Designing a minibinder for a bacterial NIPSNAP domain-containing protein

The starting design is a 66-residue helical minibinder that rests its third and fourth helices against a largely helical surface of the target, a bacterial NIPSNAP domain-containing protein. All structures and binding changes here are computational predictions rather than experimental observations.

Target: MAMEFLRRTALTFAAALVFANVPQLAAASEQQPAVHQLRIYEIFDNNKQAFHERFRDHAMRIMAKYDFKIVAQWETRHEGRTEFVYLLQWPDRATLTDRWAKFMADQEWAAIKKRTAAQHGQLVGNIEDRVLTVQDYSPTQVFQ

Starting design: QEEDEEDMTEEEVEQLAEEVMESGDFRKLVDRIKYNAKAIDAAIKYLKKSDNPKAQELLFYLFRQY

Predicted complex (target, then binder):
């Protein structure tokens, strides 16, 4: 008796009871900490100019269509390889996942990748992707 | 309409996704769909809803290809 009553009404009205509290807690808990995402691409000395042109002239514009916020981008050398590094900012992980899915499925981006592969071969090797939690002592919590 | 320009249907994408989750050969899916925006979209939508325990692994593998 109590178990069946608990399964049906408790779950439903546990959500309703939490309803009175959850909207206030969400509003009172302010925004979640920003989520940062560090991307590290292996690029190749023989065709990195084509990589940079594709990123500068096409990838950034298409990423902006899907609300990517690029904080900064760099080139470096690491252990004999050339790397392109960029930092993204997201309001939360759900947005990160949603906007990456949309960017990956973008028709113009797919066509550009196909064209540049035909013209220049492979532009990007291994990719490292690190989702970062901003620390409350960081001088910058949210980039503009 | 544009049915003739696609080389994979949604069902074919879903079948290939299940095949590669079973075999572990995730690269086979990427190589088949990487230039086809509709196929990429179909794969992502399918994997987000899938109960297969490897679906999240495959989804994150796809994210690392860009």
């Amino acid at each position: 008796m109590a178990m069946e009553f608990l399964r049906r009404t408790a779950l439903t009205f546990a959500a309703a009871l939490v309803f009175a509290n959850v909207p206030q807690l969400a509003a009172a808990s302010e925004q979640q900490p920003a989520v940062h995402q560090l991307r590290i691409y292996e690029i190749f000395d023989n065709n990195k100019q084509a990589f940079h042109e594709r990123f500068r002239d096409h990838a950034m514009r298409i990423m902006a269509k899907y609300d990517f916020k690029i904080v900064a981008q760099w080139e470096t050398r690491h252990e004999g390889r050339t790397e392109f590094v960029y930092l993204l900012q997201w309001p939360d992980r759900a947005t990160l996942t949603d906007r990456w899915a949309k960017f990956m499925a973008d028709q113009e981006w797919a066509a550009i990748k196909k064209r540049t592969a035909a013209q220049h071969g492979q532009l990007v090797g291994n990719i490292e992707d690190r989702v970062l939690t901003v620390q409350d002592y960081s001088p910058t919590q949210v980039f503009q | 309409q544009e049915e003739d320009e696609e080389d994979m249907t949604e069902e074919e994408v879903e079948q290939l996704a299940e095949e590669v989750m079973e075999s572990g050969d995730f690269r086979k899916l990427v190589d088949r769909i990487k230039y086809n925006a509709k196929a990429i979209d179909a794969a992502i939508k399918y994997l987000k809803k899938s109960d297969n325990p490897k679906a999240q692994e495959l989804l994150f593998y796809l994210f690392r290809q860009y």

On the binder's third helix, Ala37, Ile40, Asp41 and Ile44 cover target residues Ala101, Met104, Ala105 and Gln107. Phe63, on the fourth, meets the target's Thr97, Trp100 and Met104. Two binder loop residues, Tyr35 and the terminal Tyr66, flank the target's Lys113. Each design below mutates the running best and is compared with it.

What do A37T, K38G and I40P do together in the third helix?

Result: Predicted affinity decreases, and the model cannot place the binder reliably. Ala37 and, marginally, Lys38 contact the target's Gln107, while Ile40 covers its Met104 and Ala105. Glycine and proline both tend to destabilize helices, but no single mutation can be blamed.

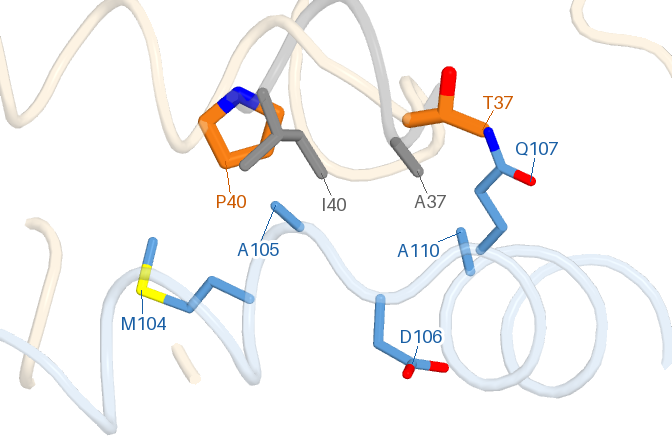
A37T and I40P near target Met104, Ala105 and Gln107, with old side chains gray, new ones orange and target residues blue. The close-ups each come from a single predicted structure, whose polar contacts are dashed; the discussion ignores those that don't recur across predictions.

What about I40N alone?

Result: This is expected to be a weaker binder, with no dependable pose. Polar asparagine is probably a poor substitute for isoleucine against the target's nonpolar Met104 and Ala105.

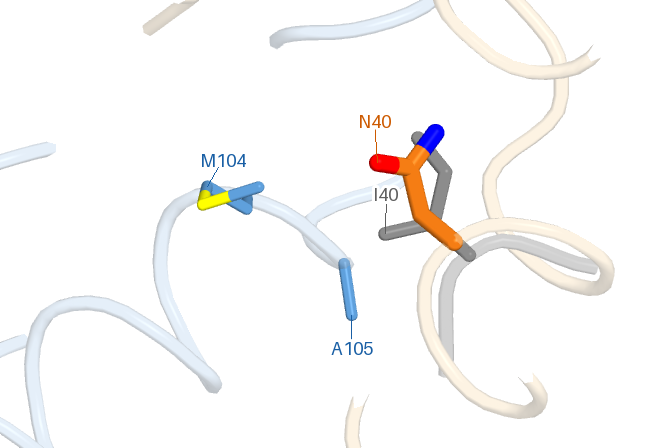
I40N beside target Met104 and Ala105.

How does the neighboring mutation D41F fare?

Result: Predicted binding is reduced. Asp41 lies against the target's Ala105, and with phenylalanine the binder's placement becomes uncertain. The ring may be too bulky here.

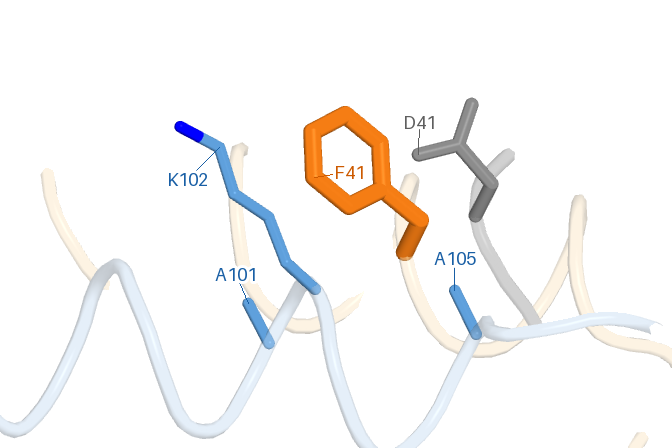
D41F with target Ala101, Lys102 and Ala105.

Farther along the third helix, what does K48F do?

Result: It is predicted to be harmful, and no convincing complex forms in the model. Lys48 only grazes the target's Asp98, but removing a positive charge beside that acid may be costly.

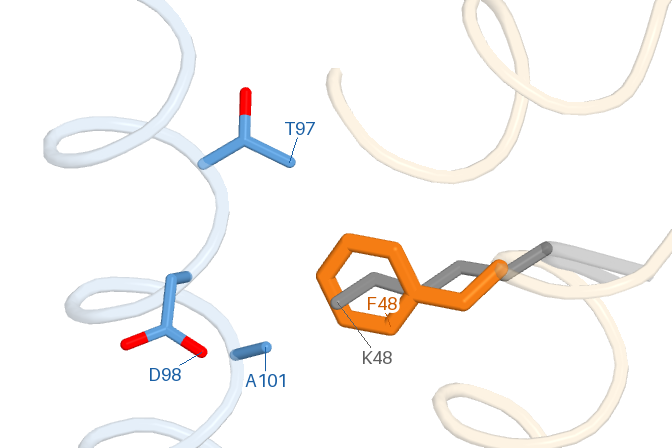
K48F near target Thr97, Asp98 and Ala101.

What happens when F63Y adds a hydroxyl in the fourth helix?

Result: Predicted affinity increases, making this the running best. The ring keeps the target's Thr97 and exchanges Trp100 and Met104 for Ala101. Binder Tyr35 gains target Ala117, and binder Tyr66 trades target Met104 for Tyr41 and Phe51. The hydroxyl shows no hydrogen bond to the target, so the benefit may come from the shifted fit.

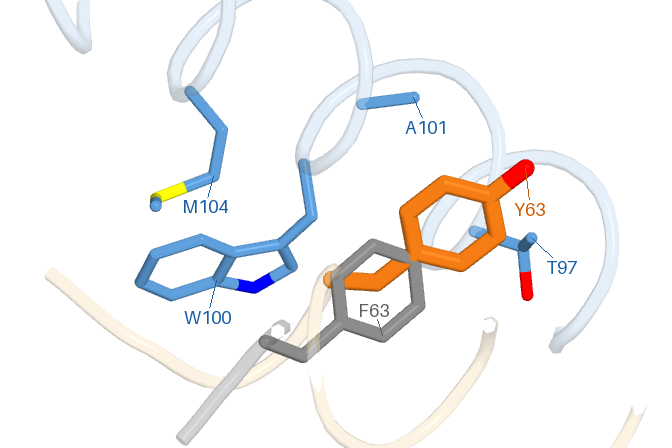
F63Y among target Thr97, Trp100, Ala101 and Met104.

What follows from combining K38E, L59F and Y63L?

Result: Predicted binding is improved, and all three are carried forward. Position 59, previously without a steady contact, now lays a ring on the target's Thr97, Ala101 and Met104. Leu63 moves onto target Trp100 and Met104, with a backbone hydrogen bond to Arg39, while Glu38 just brushes target Gln107. A ring at 59 and a smaller residue at 63 may share this nonpolar surface well, though their effects are not separated.

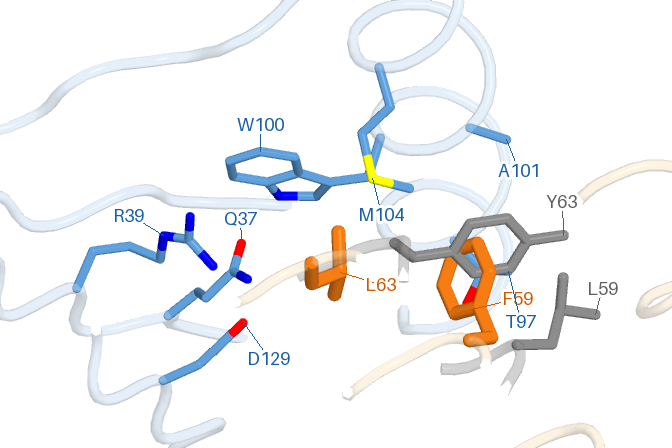
Y63L and L59F with target Arg39, Thr97, Trp100, Ala101 and Met104.

How does the interface respond to I44Y, F59W and L63Y?

Result: Predicted affinity decreases sharply, with no reliable pose. All three original side chains touch the target's Met104, and enlarging them together may crowd it. Tyrosine at 63 was helpful earlier, so its surroundings probably matter.

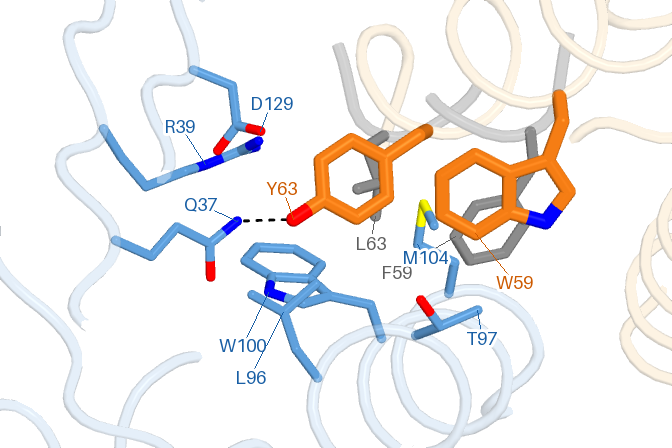
L63Y and F59W near target Thr97, Trp100 and Met104.

What do E6Y, L62V and L63F change?

Result: The combination is predicted to be harmful. In an early binder loop, Tyr6 still touches the target's Lys114 but lacks the salt bridge of Glu6. Val62, like leucine, scarcely reaches target Met104. Phe63 keeps target Trp100 and adds Leu96 and Thr97, but loses Met104 and the backbone bond to Arg39. Any of these losses could contribute.

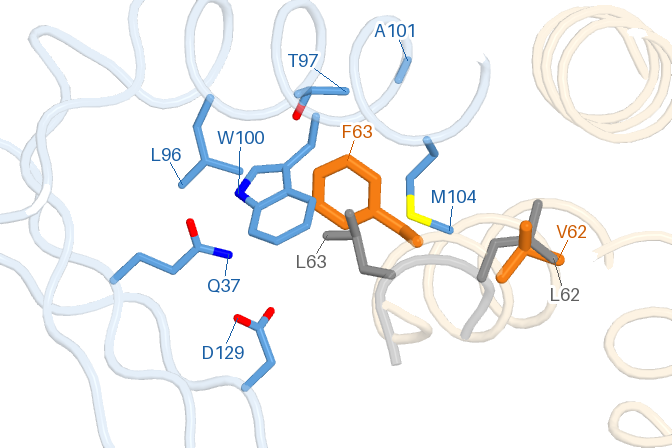
L63F and L62V with target Leu96, Thr97, Trp100 and Met104.

What is the effect of E6T, I40P and I44M?

Result: A much weaker binder is expected, and its position is unresolved. The mutations remove the acid paired with target Lys114 and both isoleucines on target Met104. Proline within the helix is a plausible culprit, but is not tested alone.

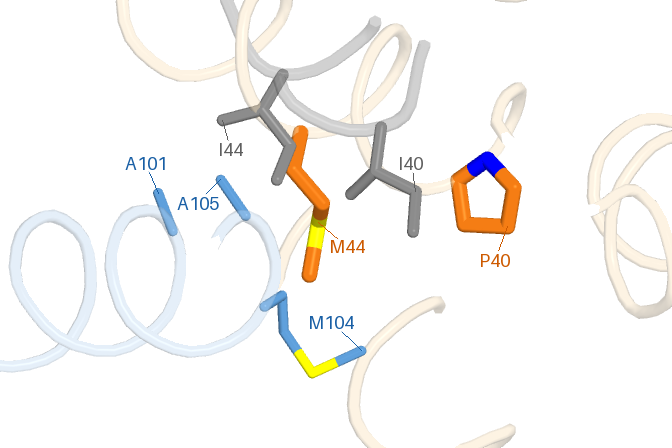
I44M and I40P beside target Ala101, Met104 and Ala105.

And Y35Q with F59V and L63W?

Result: Predicted binding is greatly reduced, leaving no trustworthy pose. The binder loses the Tyr35 ring from target Lys113, Lys114 and Ala117, and the Phe59 ring from Thr97, Ala101 and Met104. Tryptophan also adds bulk beside target Trp100. Lost packing and crowding are both possible causes.

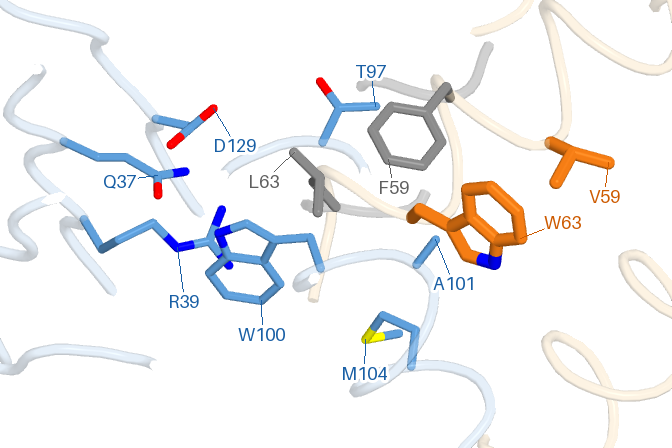
L63W and F59V near target Thr97, Trp100, Ala101 and Met104.

Returning to position 48, what does K48R do?

Result: Predicted affinity increases, and Arg48 joins the running best. Where lysine hardly reached the target's Asp98, arginine forms a salt bridge and also rests against Ala101. Its reach and broad charged tip probably suit this acidic spot, consistent with phenylalanine's poorer showing.

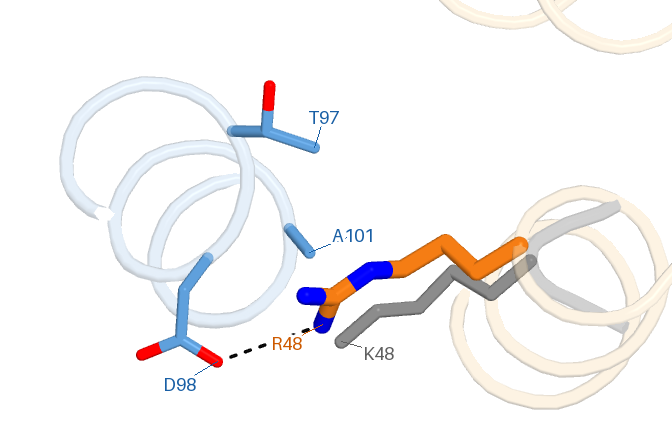
K48R with target Thr97, Asp98 and Ala101, the old binder overlaid on the new pose.

What happens with I44E in the third helix?

Result: It is predicted to be very harmful, and the model finds no settled placement. Ile44 covers the target's Ala101 and Met104, where a carboxylate would likely shed water without finding a charged partner.

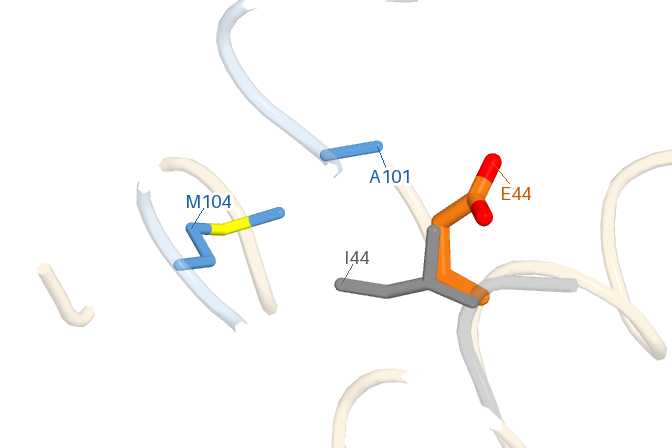
I44E beside target Ala101 and Met104.

How does Y66D affect the binder's last residue?

Result: This is expected to be a stronger binder and becomes the running best. Tyr66 lay on target Met104, with backbone hydrogen bonds to Trp109 and Lys113. Asp66 keeps the Lys113 bond, touches Val124 and forms a salt bridge with Arg54, a likely source of the gain. Binder Lys34 and Arg64 gain backbone bonds to target Lys113 and Arg39, respectively. The gain comes despite losing the Arg48 salt bridge and the contacts of binder Ile44 and Phe59 with target Met104.

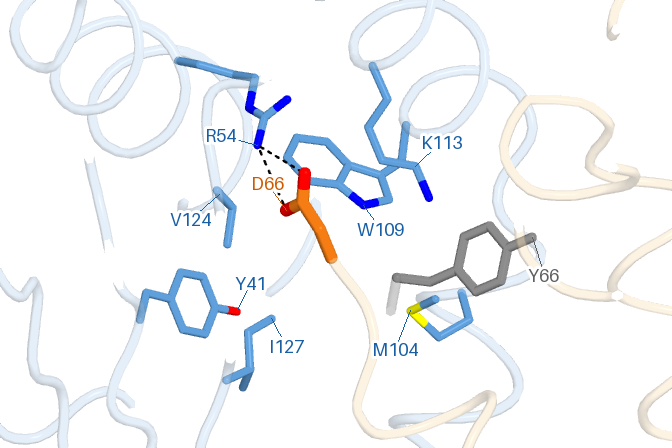
Y66D with target Arg54, Met104, Trp109, Lys113 and Val124.

What does L63H do in this setting?

Result: Predicted affinity decreases steeply. Leu63 sits on the target's Trp100 and Ala101. Histidine contacts Trp100 and Met104 and hydrogen-bonds to Asp129 and, through backbone, Arg39, but binder Lys34 and Arg64 lose their backbone bonds. The new bonds may not repay the cost of burying a polar ring and disturbing the fit.

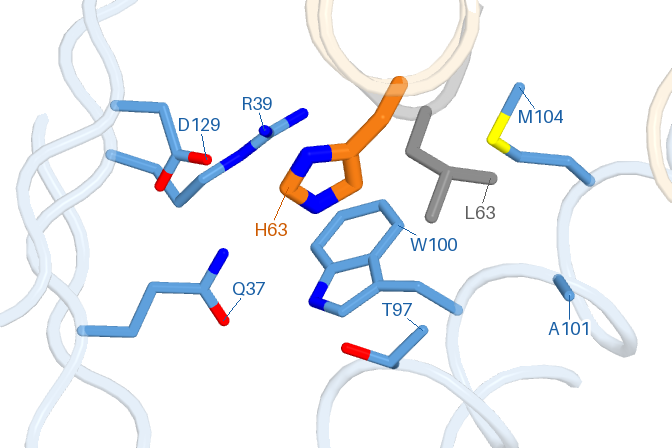
L63H among target Arg39, Trp100, Met104 and Asp129.

What happens when Y35F removes a hydroxyl from the binder's loop?

Result: Predicted binding is essentially unchanged, so the running best keeps tyrosine. Both rings lie against the target's Lys113, Lys114 and Ala117, suggesting that the hydroxyl adds little.

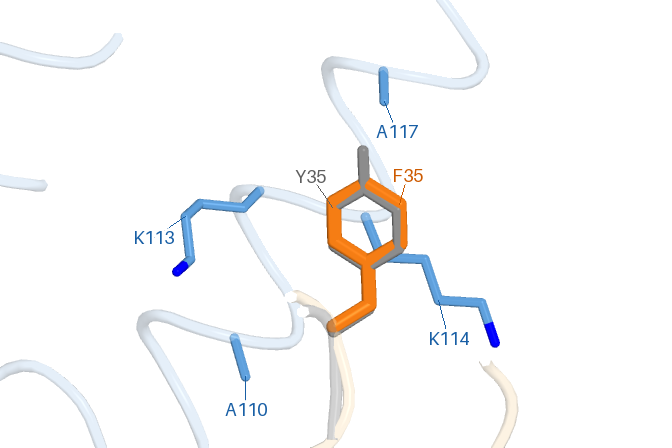
Y35F with target Lys113, Lys114 and Ala117.

How does A37M fare in the third helix?

Result: Predicted binding is reduced. Methionine touches the target's Gln107 just as alanine does, but contacts shift elsewhere: some appear, while binder Lys34, Tyr35 and Leu63 each lose one. The longer side chain may nudge the binder out of position.

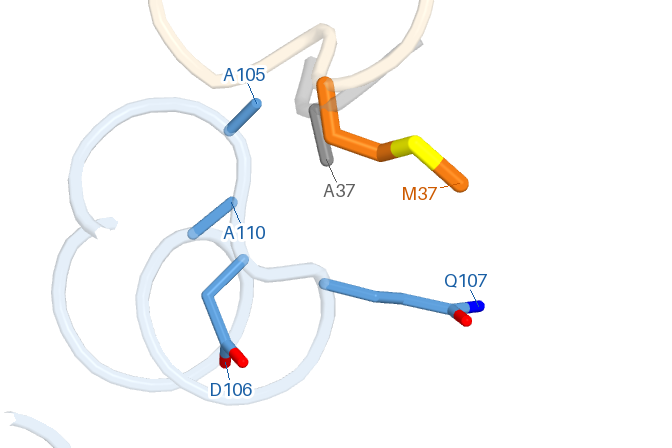
A37M near target Ala105, Asp106, Gln107 and Ala110.

What about E5F, near the start of the binder?

Result: It is predicted to be harmless but offers no clear gain, and is not kept. Glu5 has no consistent target contact, and phenylalanine only skims the target's Lys114.

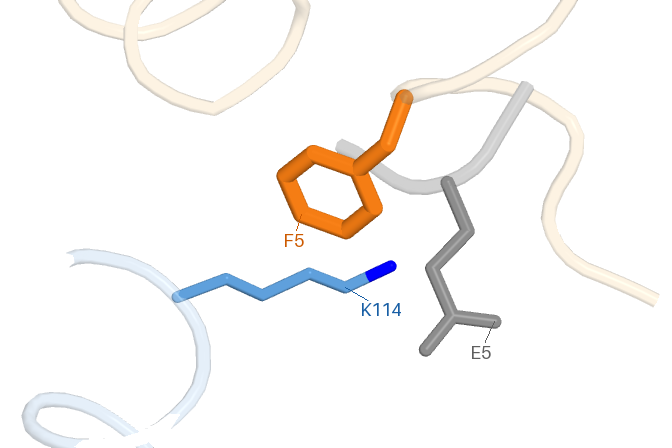
E5F near target Lys114.

What does the charge reversal K34E do?

Result: Predicted affinity stays about the same, and Lys34 is retained. Either loop residue makes a backbone hydrogen bond to the target's Lys113, which probably explains why charge matters little.

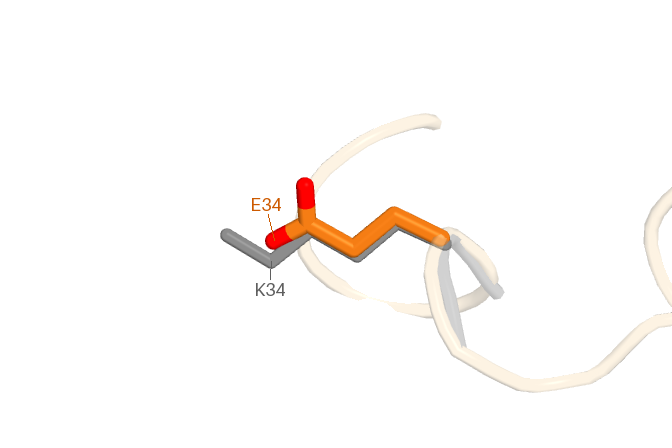
K34E, with no target residue close enough to be drawn.

What happens with D66F at the binder's end?

Result: A far weaker binder is expected. Phenylalanine lies on the target's Met104 but gives up the Arg54 salt bridge, the Lys113 backbone bond and the Val124 contact. Several other contacts with Met104 return, apparently without compensating. As with Y66D, the acid is preferred over a ring.

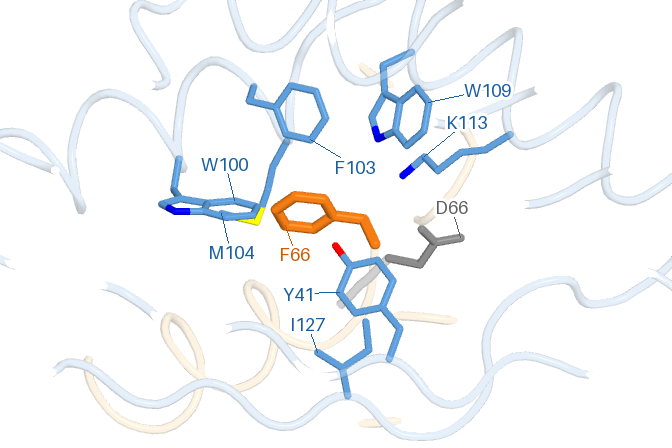
D66F with target Tyr41, Trp100, Met104 and Lys113.

The best design overall is the one produced by Y66D. It differs from the start by K38E, K48R, L59F, F63L and Y66D, has a confidently modelled interface, and is predicted to bind far more strongly.

Final design: QEEDEEDMTEEEVEQLAEEVMESGDFRKLVDRIKYNAEAIDAAIKYLRKSDNPKAQELFFYLLRQD

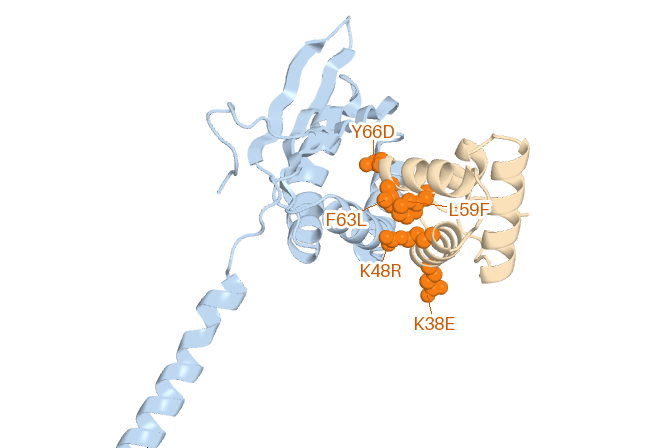
The final complex, with the target pale blue, the binder pale orange and side chains that differ from the start as orange spheres.

For this target, the predictions favor a nonpolar center with well-placed charges at its edges. Binder Ile40 and Ile44 cover target Ala101, Met104 and Ala105, while Phe59 and Leu63, introduced together, cover Thr97, Trp100 and Ala101. An acid at binder position 66 pairs with target Arg54. Arginine is favored at 48, near target Asp98, although that salt bridge is absent from the final model. Tyrosine and phenylalanine serve equally at 35, and alanine is preferred to methionine at 37.

The predictions disfavor asparagine at 40, glutamate at 44, histidine at 63 and phenylalanine at 41, 48 or 66. Combinations that put proline in the third helix or enlarge several central side chains also fare poorly. Binder positions 5 and 34 tolerate the mutations tried, with no predicted benefit.